Side-chain substitutions in a nanobody directed at a Bacteroidota thioesterase

The target was a thioesterase from unclassified Bacteroidota, with the sequence: MFNPSSLVRRAARGDDRGDNDDASLNDDASLTKVCAESTPWPENASWYEDSWCELSRLKQVILDNMPITEHLQFSLFRDAAERLVATAPLEPNANHRQTAFGGSLSMLATIAGWAMTRLVLRERDYADASVVIQKSSIDYCGPVCGDLVMQCAWPSEEKRASFFDTLDRWGKARLPLRCTTAVADGQETVVFDGSYVALLR

The starting nanobody, numbered sequentially rather than by an antibody scheme, was: QVQLVESGGGLVQAGGSLRLSCAASGSTFSTYKMGWYRQAPGKQRDFLAVILTNGVTIYADSVKGRFTISRDNAKNTAYLQMNSLKVEDTAVYYCAAHRDLSGPPDYWGQGTQVTVSS

Structure prediction before any mutation:
Amino acid sequence: MFNPSSLVRRAARGDDRGDNDDASLNDDASLTKVCAESTPWPENASWYEDSWCELSRLKQVILDNMPITEHLQFSLFRDAAERLVATAPLEPNANHRQTAFGGSLSMLATIAGWAMTRLVLRERDYADASVVIQKSSIDYCGPVCGDLVMQCAWPSEEKRASFFDTLDRWGKARLPLRCTTAVADGQETVVFDGSYVALLR
Amino acid sequence: QVQLVESGGGLVQAGGSLRLSCAASGSTFSTYKMGWYRQAPGKQRDFLAVILTNGVTIYADSVKGRFTISRDNAKNTAYLQMNSLKVEDTAVYYCAAHRDLSGPPDYWGQGTQVTVSS
Repeated sequence: MFNPSSLVRRAARGDDRGDNDDASLNDDASLTKVCAESTPWPENASWYEDSWCELSRLKQVILDNMPITEHLQFSLFRDAAERLVATAPLEPNANHRQTAFGGSLSMLATIAGWAMTRLVLRERDYADASVVIQKSSIDYCGPVCGDLVMQCAWPSEEKRASFFDTLDRWGKARLPLRCTTAVADGQETVVFDGSYVALLR
Repeated sequence: QVQLVESGGGLVQAGGSLRLSCAASGSTFSTYKMGWYRQAPGKQRDFLAVILTNGVTIYADSVKGRFTISRDNAKNTAYLQMNSLKVEDTAVYYCAAHRDLSGPPDYWGQGTQVTVSS
């Protein structure tokens, strides 16, 4: 049974200059400082701290296994409502009209759904299951004129229960997820639907 | 290194408004996503809002429509306009600076107390 630590804690180097200028925590020194040797955390902040370290680890897993994703310059974020938010800057992801390239939006949404599936699997010690996307669709309902921001809600308890029951019984289960653009006014300019398959060995 | 200092907290009656400011010292403010968080006594620190470098905003559902985050890169300052305040909004409010939203903020302010009385 593969059972990696749910958190990656690394010793900080005591200086967080320079290594934090890019859009990711790919620098070992920065990641180590963030997870293992941070400035004082408020008491009772442990679930947020654990979530941030898990997302940094997931980002690194994505970069390592799907190197083309480096070119998105993406970040992952999870708020208290347990939505997963994936972001990417417009500049490397722009088309000739200075709006977001559809391919980048689709890749970012795919990553968000993949990461959400990994987080769901972690709840039941299925962290070593393989995850692939089986089917997806994306609707481009309007242009994205700034940074790419894609959100995926935590699946309902009913959906997770059904997913795990199938996974327990058959060693293979599908998790349908929806990702949408996050905008302040609530309009969805992009809607992505993906069906992710988890496979046990 | 960046230092963040919150101001604008205080005592306000329910239904009232407050505007919090977060002044940043150091260069490169414009490269950070700026966030606001709060912590009530005995509770975990809650995410409220974040504003990206290009001005795109993300809000927690509990404050959407009542709170507005903004930034002024020329003044190295982020703001949180809080309207329709409720007693349950009583907390210490912290600003934070993120280079990468995938992990915890790189810098935290010391906090400013907001107390909403009924």

All structures and binding outcomes were computed predictions, and none was tested experimentally.

The first candidate carried L52K in CDR2, where leucine grazed target D147 and V149. The predicted effect was much weaker binding, and the parent sequence was kept. No reliable bound arrangement emerged, perhaps because a charged side chain suited the hydrophobic V149 poorly.

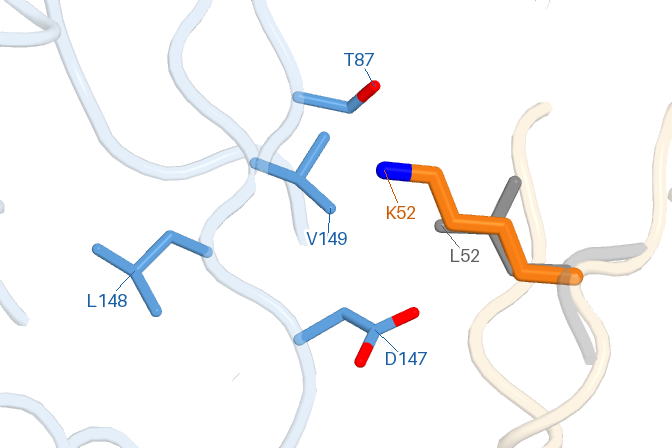
L52K, overlaid on the parent pose near target D147 and V149, with the old side chain gray, the new one orange and target residues blue. Here and below, any dashes link polar atoms that lie close in one sampled model; the description keeps to bonds found in a majority of the models.

G103W replaced a CDR3 glycine that lightly touched target W52 and S56. This binder was expected to bind far less avidly than the parent sequence. It could not be placed with confidence, which suggested too little room for an indole ring.

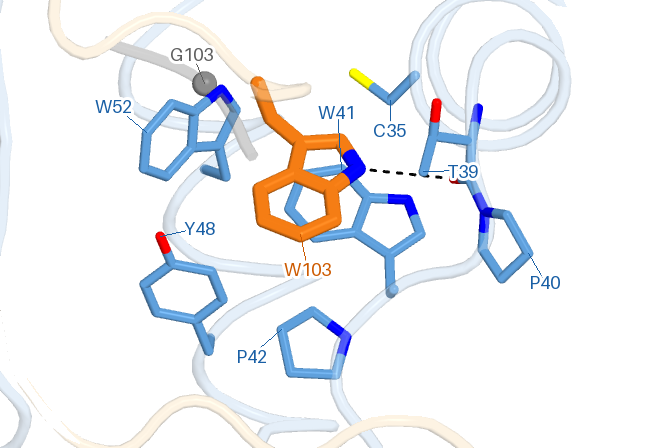
G103W with target W41, Y48 and W52.

L101N altered a CDR3 leucine that rested against target F77. The variant was dropped, its predicted binding being much worse. Its placement was uncertain; a polar amide was probably a poor partner for the aromatic ring.

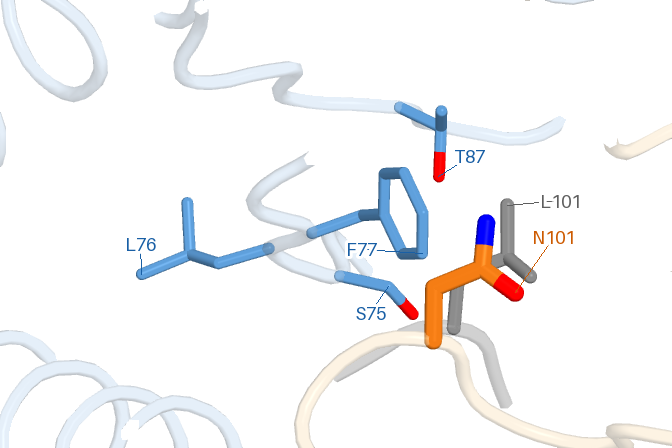
L101N with target S75, L76 and F77.

S102N changed a CDR3 serine that hydrogen-bonded to target S56 and L76, partly backbone to backbone. With this substitution, the binder was predicted to bind far more tightly, and it became the parent sequence. Asparagine gave up the backbone pairing but kept hydrogen bonds to both residues and packed against target S56, K59, S75 and L76. The binder shifted, gaining hydrogen bonds from N54 to the target A182 backbone and from the T57 backbone to target R83, while W108 left target W52. The larger polar side chain plausibly filled its site better, although the repositioning may also have contributed.

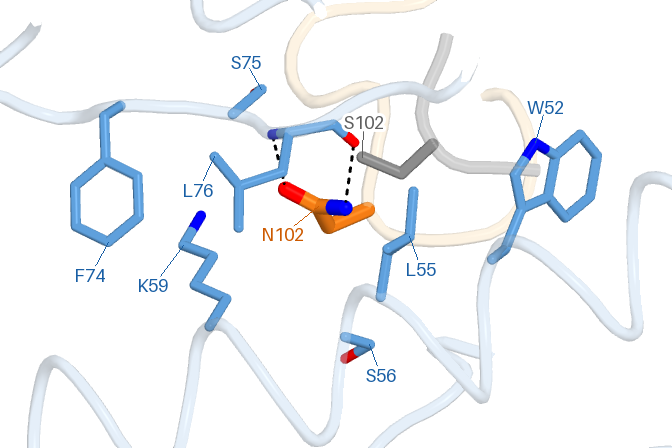
S102N with target S56, K59, S75 and L76.

D100Y removed a CDR3 aspartate that formed a salt bridge with target K59 and a hydrogen bond with target S75. Binding was predicted to weaken greatly. Tyrosine lay against target P89 instead, and the displaced binder lost the contacts of F47 and V50 with target F77. A new salt bridge between binder K33 and target D147 apparently did not compensate.

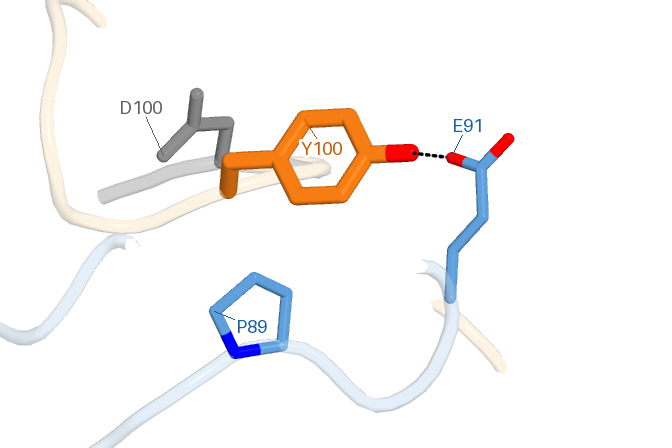
D100Y with target P89 and E91, the parent overlaid on the new pose.

Y59F removed the hydroxyl from a CDR2 tyrosine that only brushed target D79. The candidate was expected to bind much less avidly than the parent sequence. Phenylalanine made the same marginal contact and the binder shifted, but the contacts did not explain the loss.

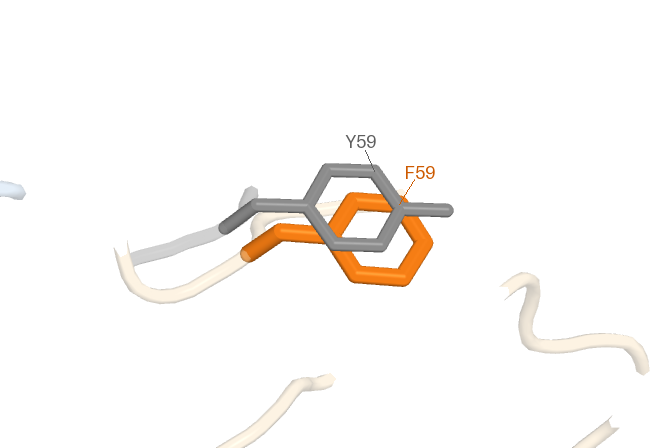
Y59F, with no target residue close enough to be drawn.

V56M/I58H changed two CDR2 residues, the valine packing against target A182 and V183 and the isoleucine against target F77, D79 and V85. The variant was set aside as a much poorer predicted binder. Methionine reached target F77, D79 and V85, and histidine hydrogen-bonded to the target backbone at R78 and D79. However, the shifted binder lost the packing of F47 on target F77 and of L52 on target V149. The new contacts may have disrupted a better fit, though neither substitution could be blamed individually.

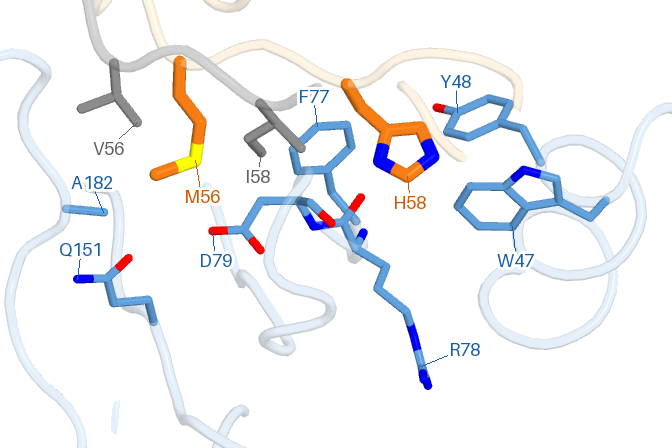
V56M/I58H with target F77, R78, D79 and A182.

L52S shortened the leucine that now packed against target V149. With serine there, the binder was modelled as binding far more loosely. No dependable complex was obtained. Together with the lysine result, this suggested a need for hydrophobic bulk at this position.

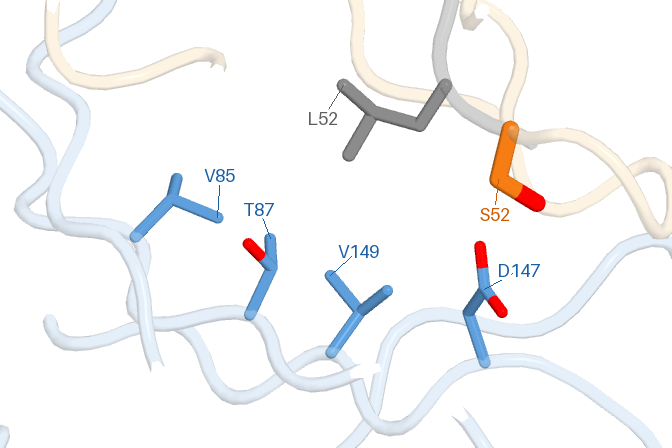
L52S with target V85, T87, D147 and V149.

V56T placed a hydroxyl in the valine that lay against target A182 and V183. The computed effect was again much weaker binding. Threonine touched target V149 instead, and the binder shifted, losing the T57 hydrogen bond to target R83. Since the two side chains are similar in size, added polarity at a nonpolar patch was the probable cause.

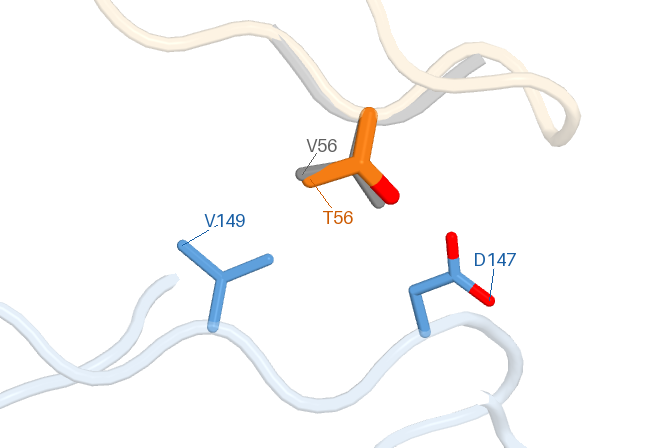
V56T with target D147 and V149, the parent overlaid on the new pose.

L101F/N102L replaced the leucine on target F77, whose backbone bonded to target S75, and the asparagine bonded to target S56 and L76. Predicted binding fell far below that of the parent sequence. The model found no convincing placement. Either the larger ring or the loss of the amide could have been responsible.

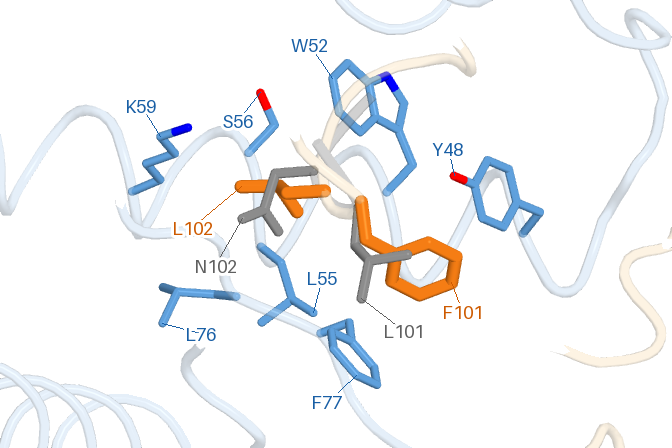
L101F/N102L with target S56, K59, L76 and F77.

L101R/P104F changed the same leucine along with a CDR3 proline that packed against target W41 and W52. The variant was discarded for much worse predicted binding. Its position on the target was unresolved. Charge beside target F77 and bulk beside the tryptophans were both plausible, but inseparable, causes.

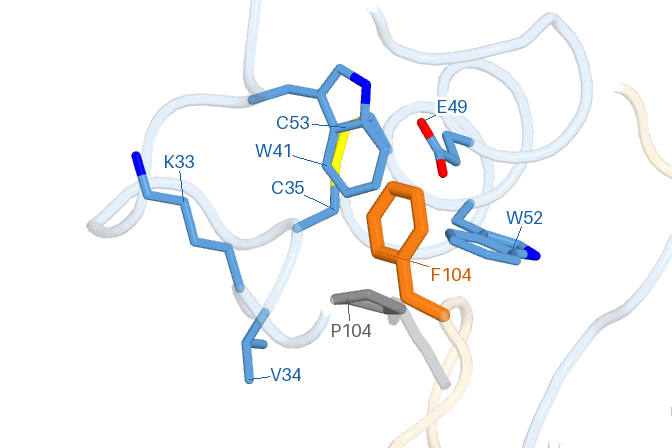
P104F from L101R/P104F, overlaid on the parent pose near target W41 and W52.

I58R exchanged the isoleucine lying across target F77, D79 and V85. With arginine in place, the binder was predicted to hold the target much more loosely. No credible pose was found. Although target D79 offered an opposite charge, the site seemed to favor compact hydrophobic packing, consistent with the earlier histidine candidate.

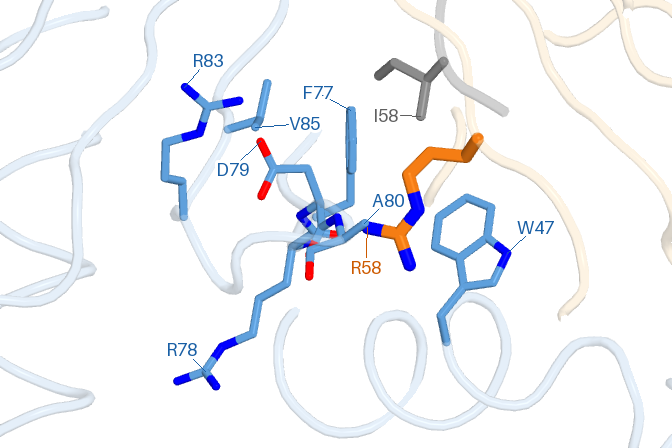
I58R with target F77, D79, R83 and V85.

H98W/N102A altered a CDR3 histidine resting on target Y48 and the asparagine that contacted target S56, K59, S75 and L76. The expected effect was a large loss of binding strength. The binder could not be positioned reliably. Alanine would have forfeited much of the asparagine's packing, but crowding by tryptophan could not be excluded.

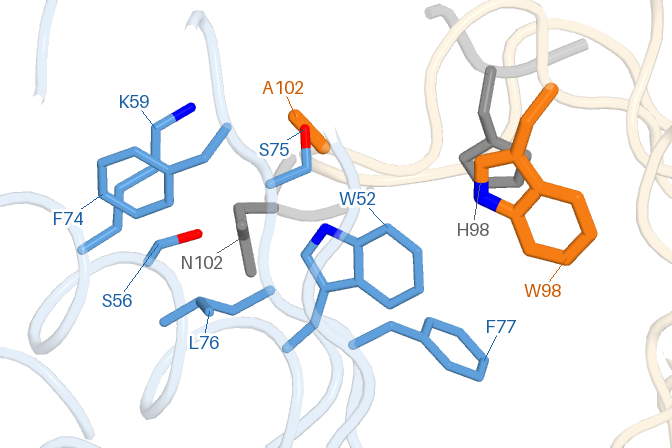
H98W/N102A with target S56, K59, S75 and L76.

K33Q/G103S changed a CDR1 lysine that skimmed target T87 and the glycine that skimmed target W52. This candidate was expected to bind more avidly than the parent sequence, and it took over that role. The binder shifted, yet neither new residue touched the target consistently. The contacts therefore left the gain unexplained, and neither substitution could be credited alone.

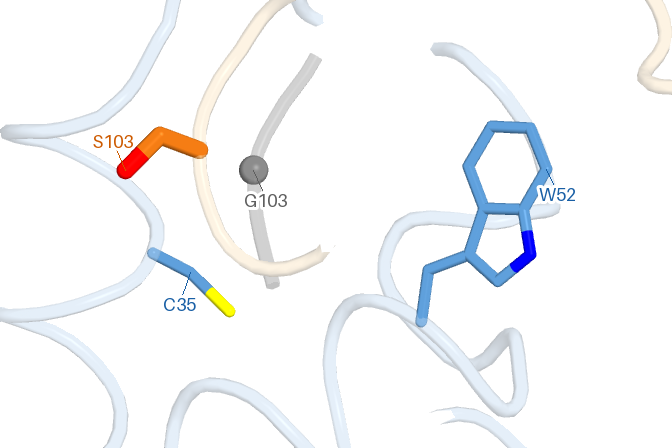
G103S from K33Q/G103S, with target C35 and W52.

L52S/V56T combined two earlier substitutions in the new parent sequence, at the residues covering target V149, A182 and V183. The variant was dropped, with far worse predicted binding. No trustworthy complex emerged. Each substitution had been damaging alone, supporting the inference that this surface favored hydrophobic partners.

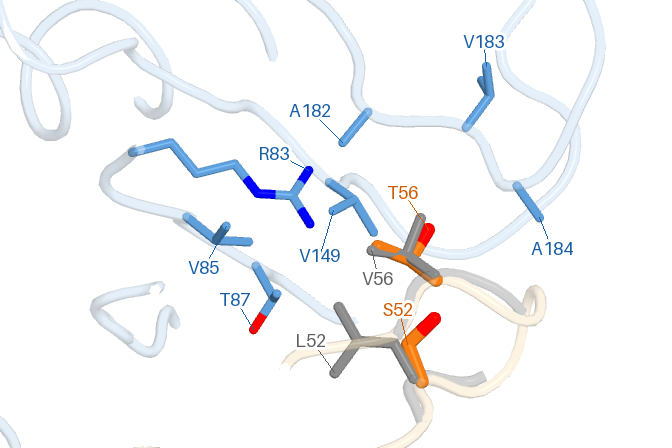
L52S/V56T, overlaid on the parent pose near target V149, A182 and V183.

Y59F was then revisited, the tyrosine still lying at the edge of target D79. With phenylalanine, the binder was predicted to bind about as before, and the parent sequence was retained. The faint contact was unchanged. The earlier penalty thus appeared to depend on the surrounding sequence or pose.

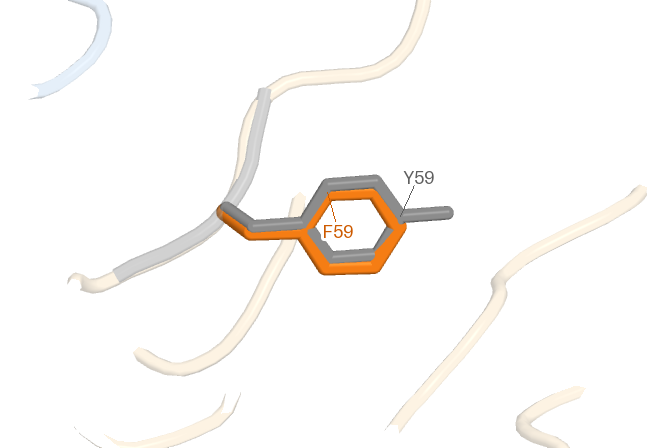
Y59F, with the parent overlaid on the new pose and no target residue near enough to be drawn.

N54Y replaced a CDR2 asparagine that packed against target V149 and hydrogen-bonded to the target A182 backbone. The predicted effect was much weaker binding. Tyrosine lay against target G146 and D147, while binder L52 and V56 lost their contacts with target V149, A182 and V183. The ring probably displaced the loop as well as removing its hydrogen bond.

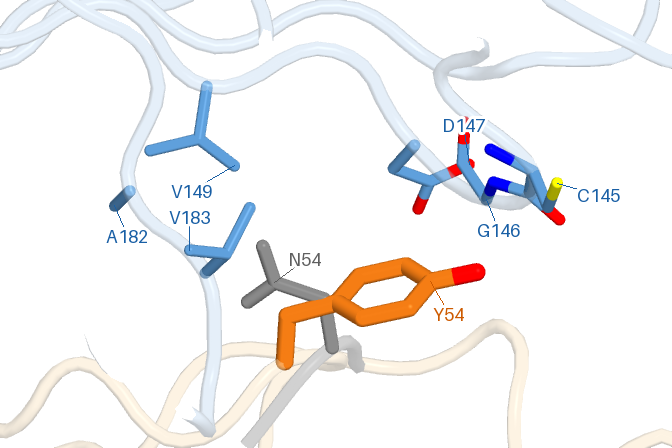
N54Y with target G146, D147, V149 and A182.

The best design overall carried K33Q/S102N/G103S and was predicted, with a confidently modelled interface, to bind far better than the starting nanobody. Its sequence was: QVQLVESGGGLVQAGGSLRLSCAASGSTFSTYQMGWYRQAPGKQRDFLAVILTNGVTIYADSVKGRFTISRDNAKNTAYLQMNSLKVEDTAVYYCAAHRDLNSPPDYWGQGTQVTVSS

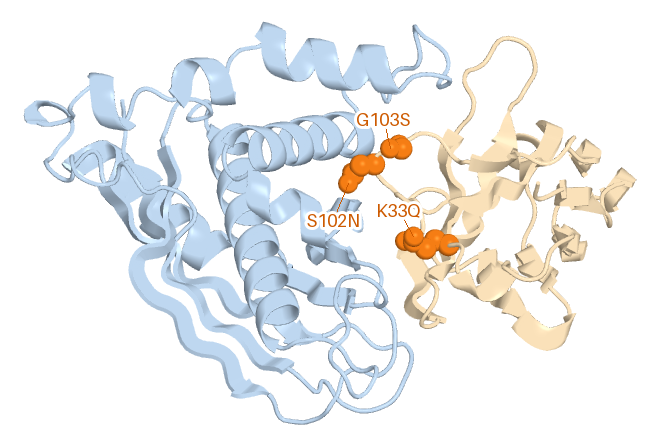
The final complex, with the target pale blue, the binder pale orange and the side chains that differ from the start as orange spheres.

Taken together, the predictions favored an interface carried mainly by CDR2 and CDR3. In CDR3, they favored an acidic residue at 100 facing target K59, leucine at 101 against target F77, and asparagine at 102, packing and hydrogen-bonding between target S56 and L76. Position 103 accommodated glycine or serine, and P104 rested on target W41. In CDR2, they favored aliphatic side chains at 52, 56 and 58, covering target V149, A182, V183, F77 and V85, with asparagine at 54 bonding to the target backbone. Framework contacts, including F47 on target F77 and K64 paired with target D79 and E82, were present but not varied. The predictions disfavored polar or charged replacements for the aliphatic residues, and large aromatic rings at binder positions 54, 100 and 103.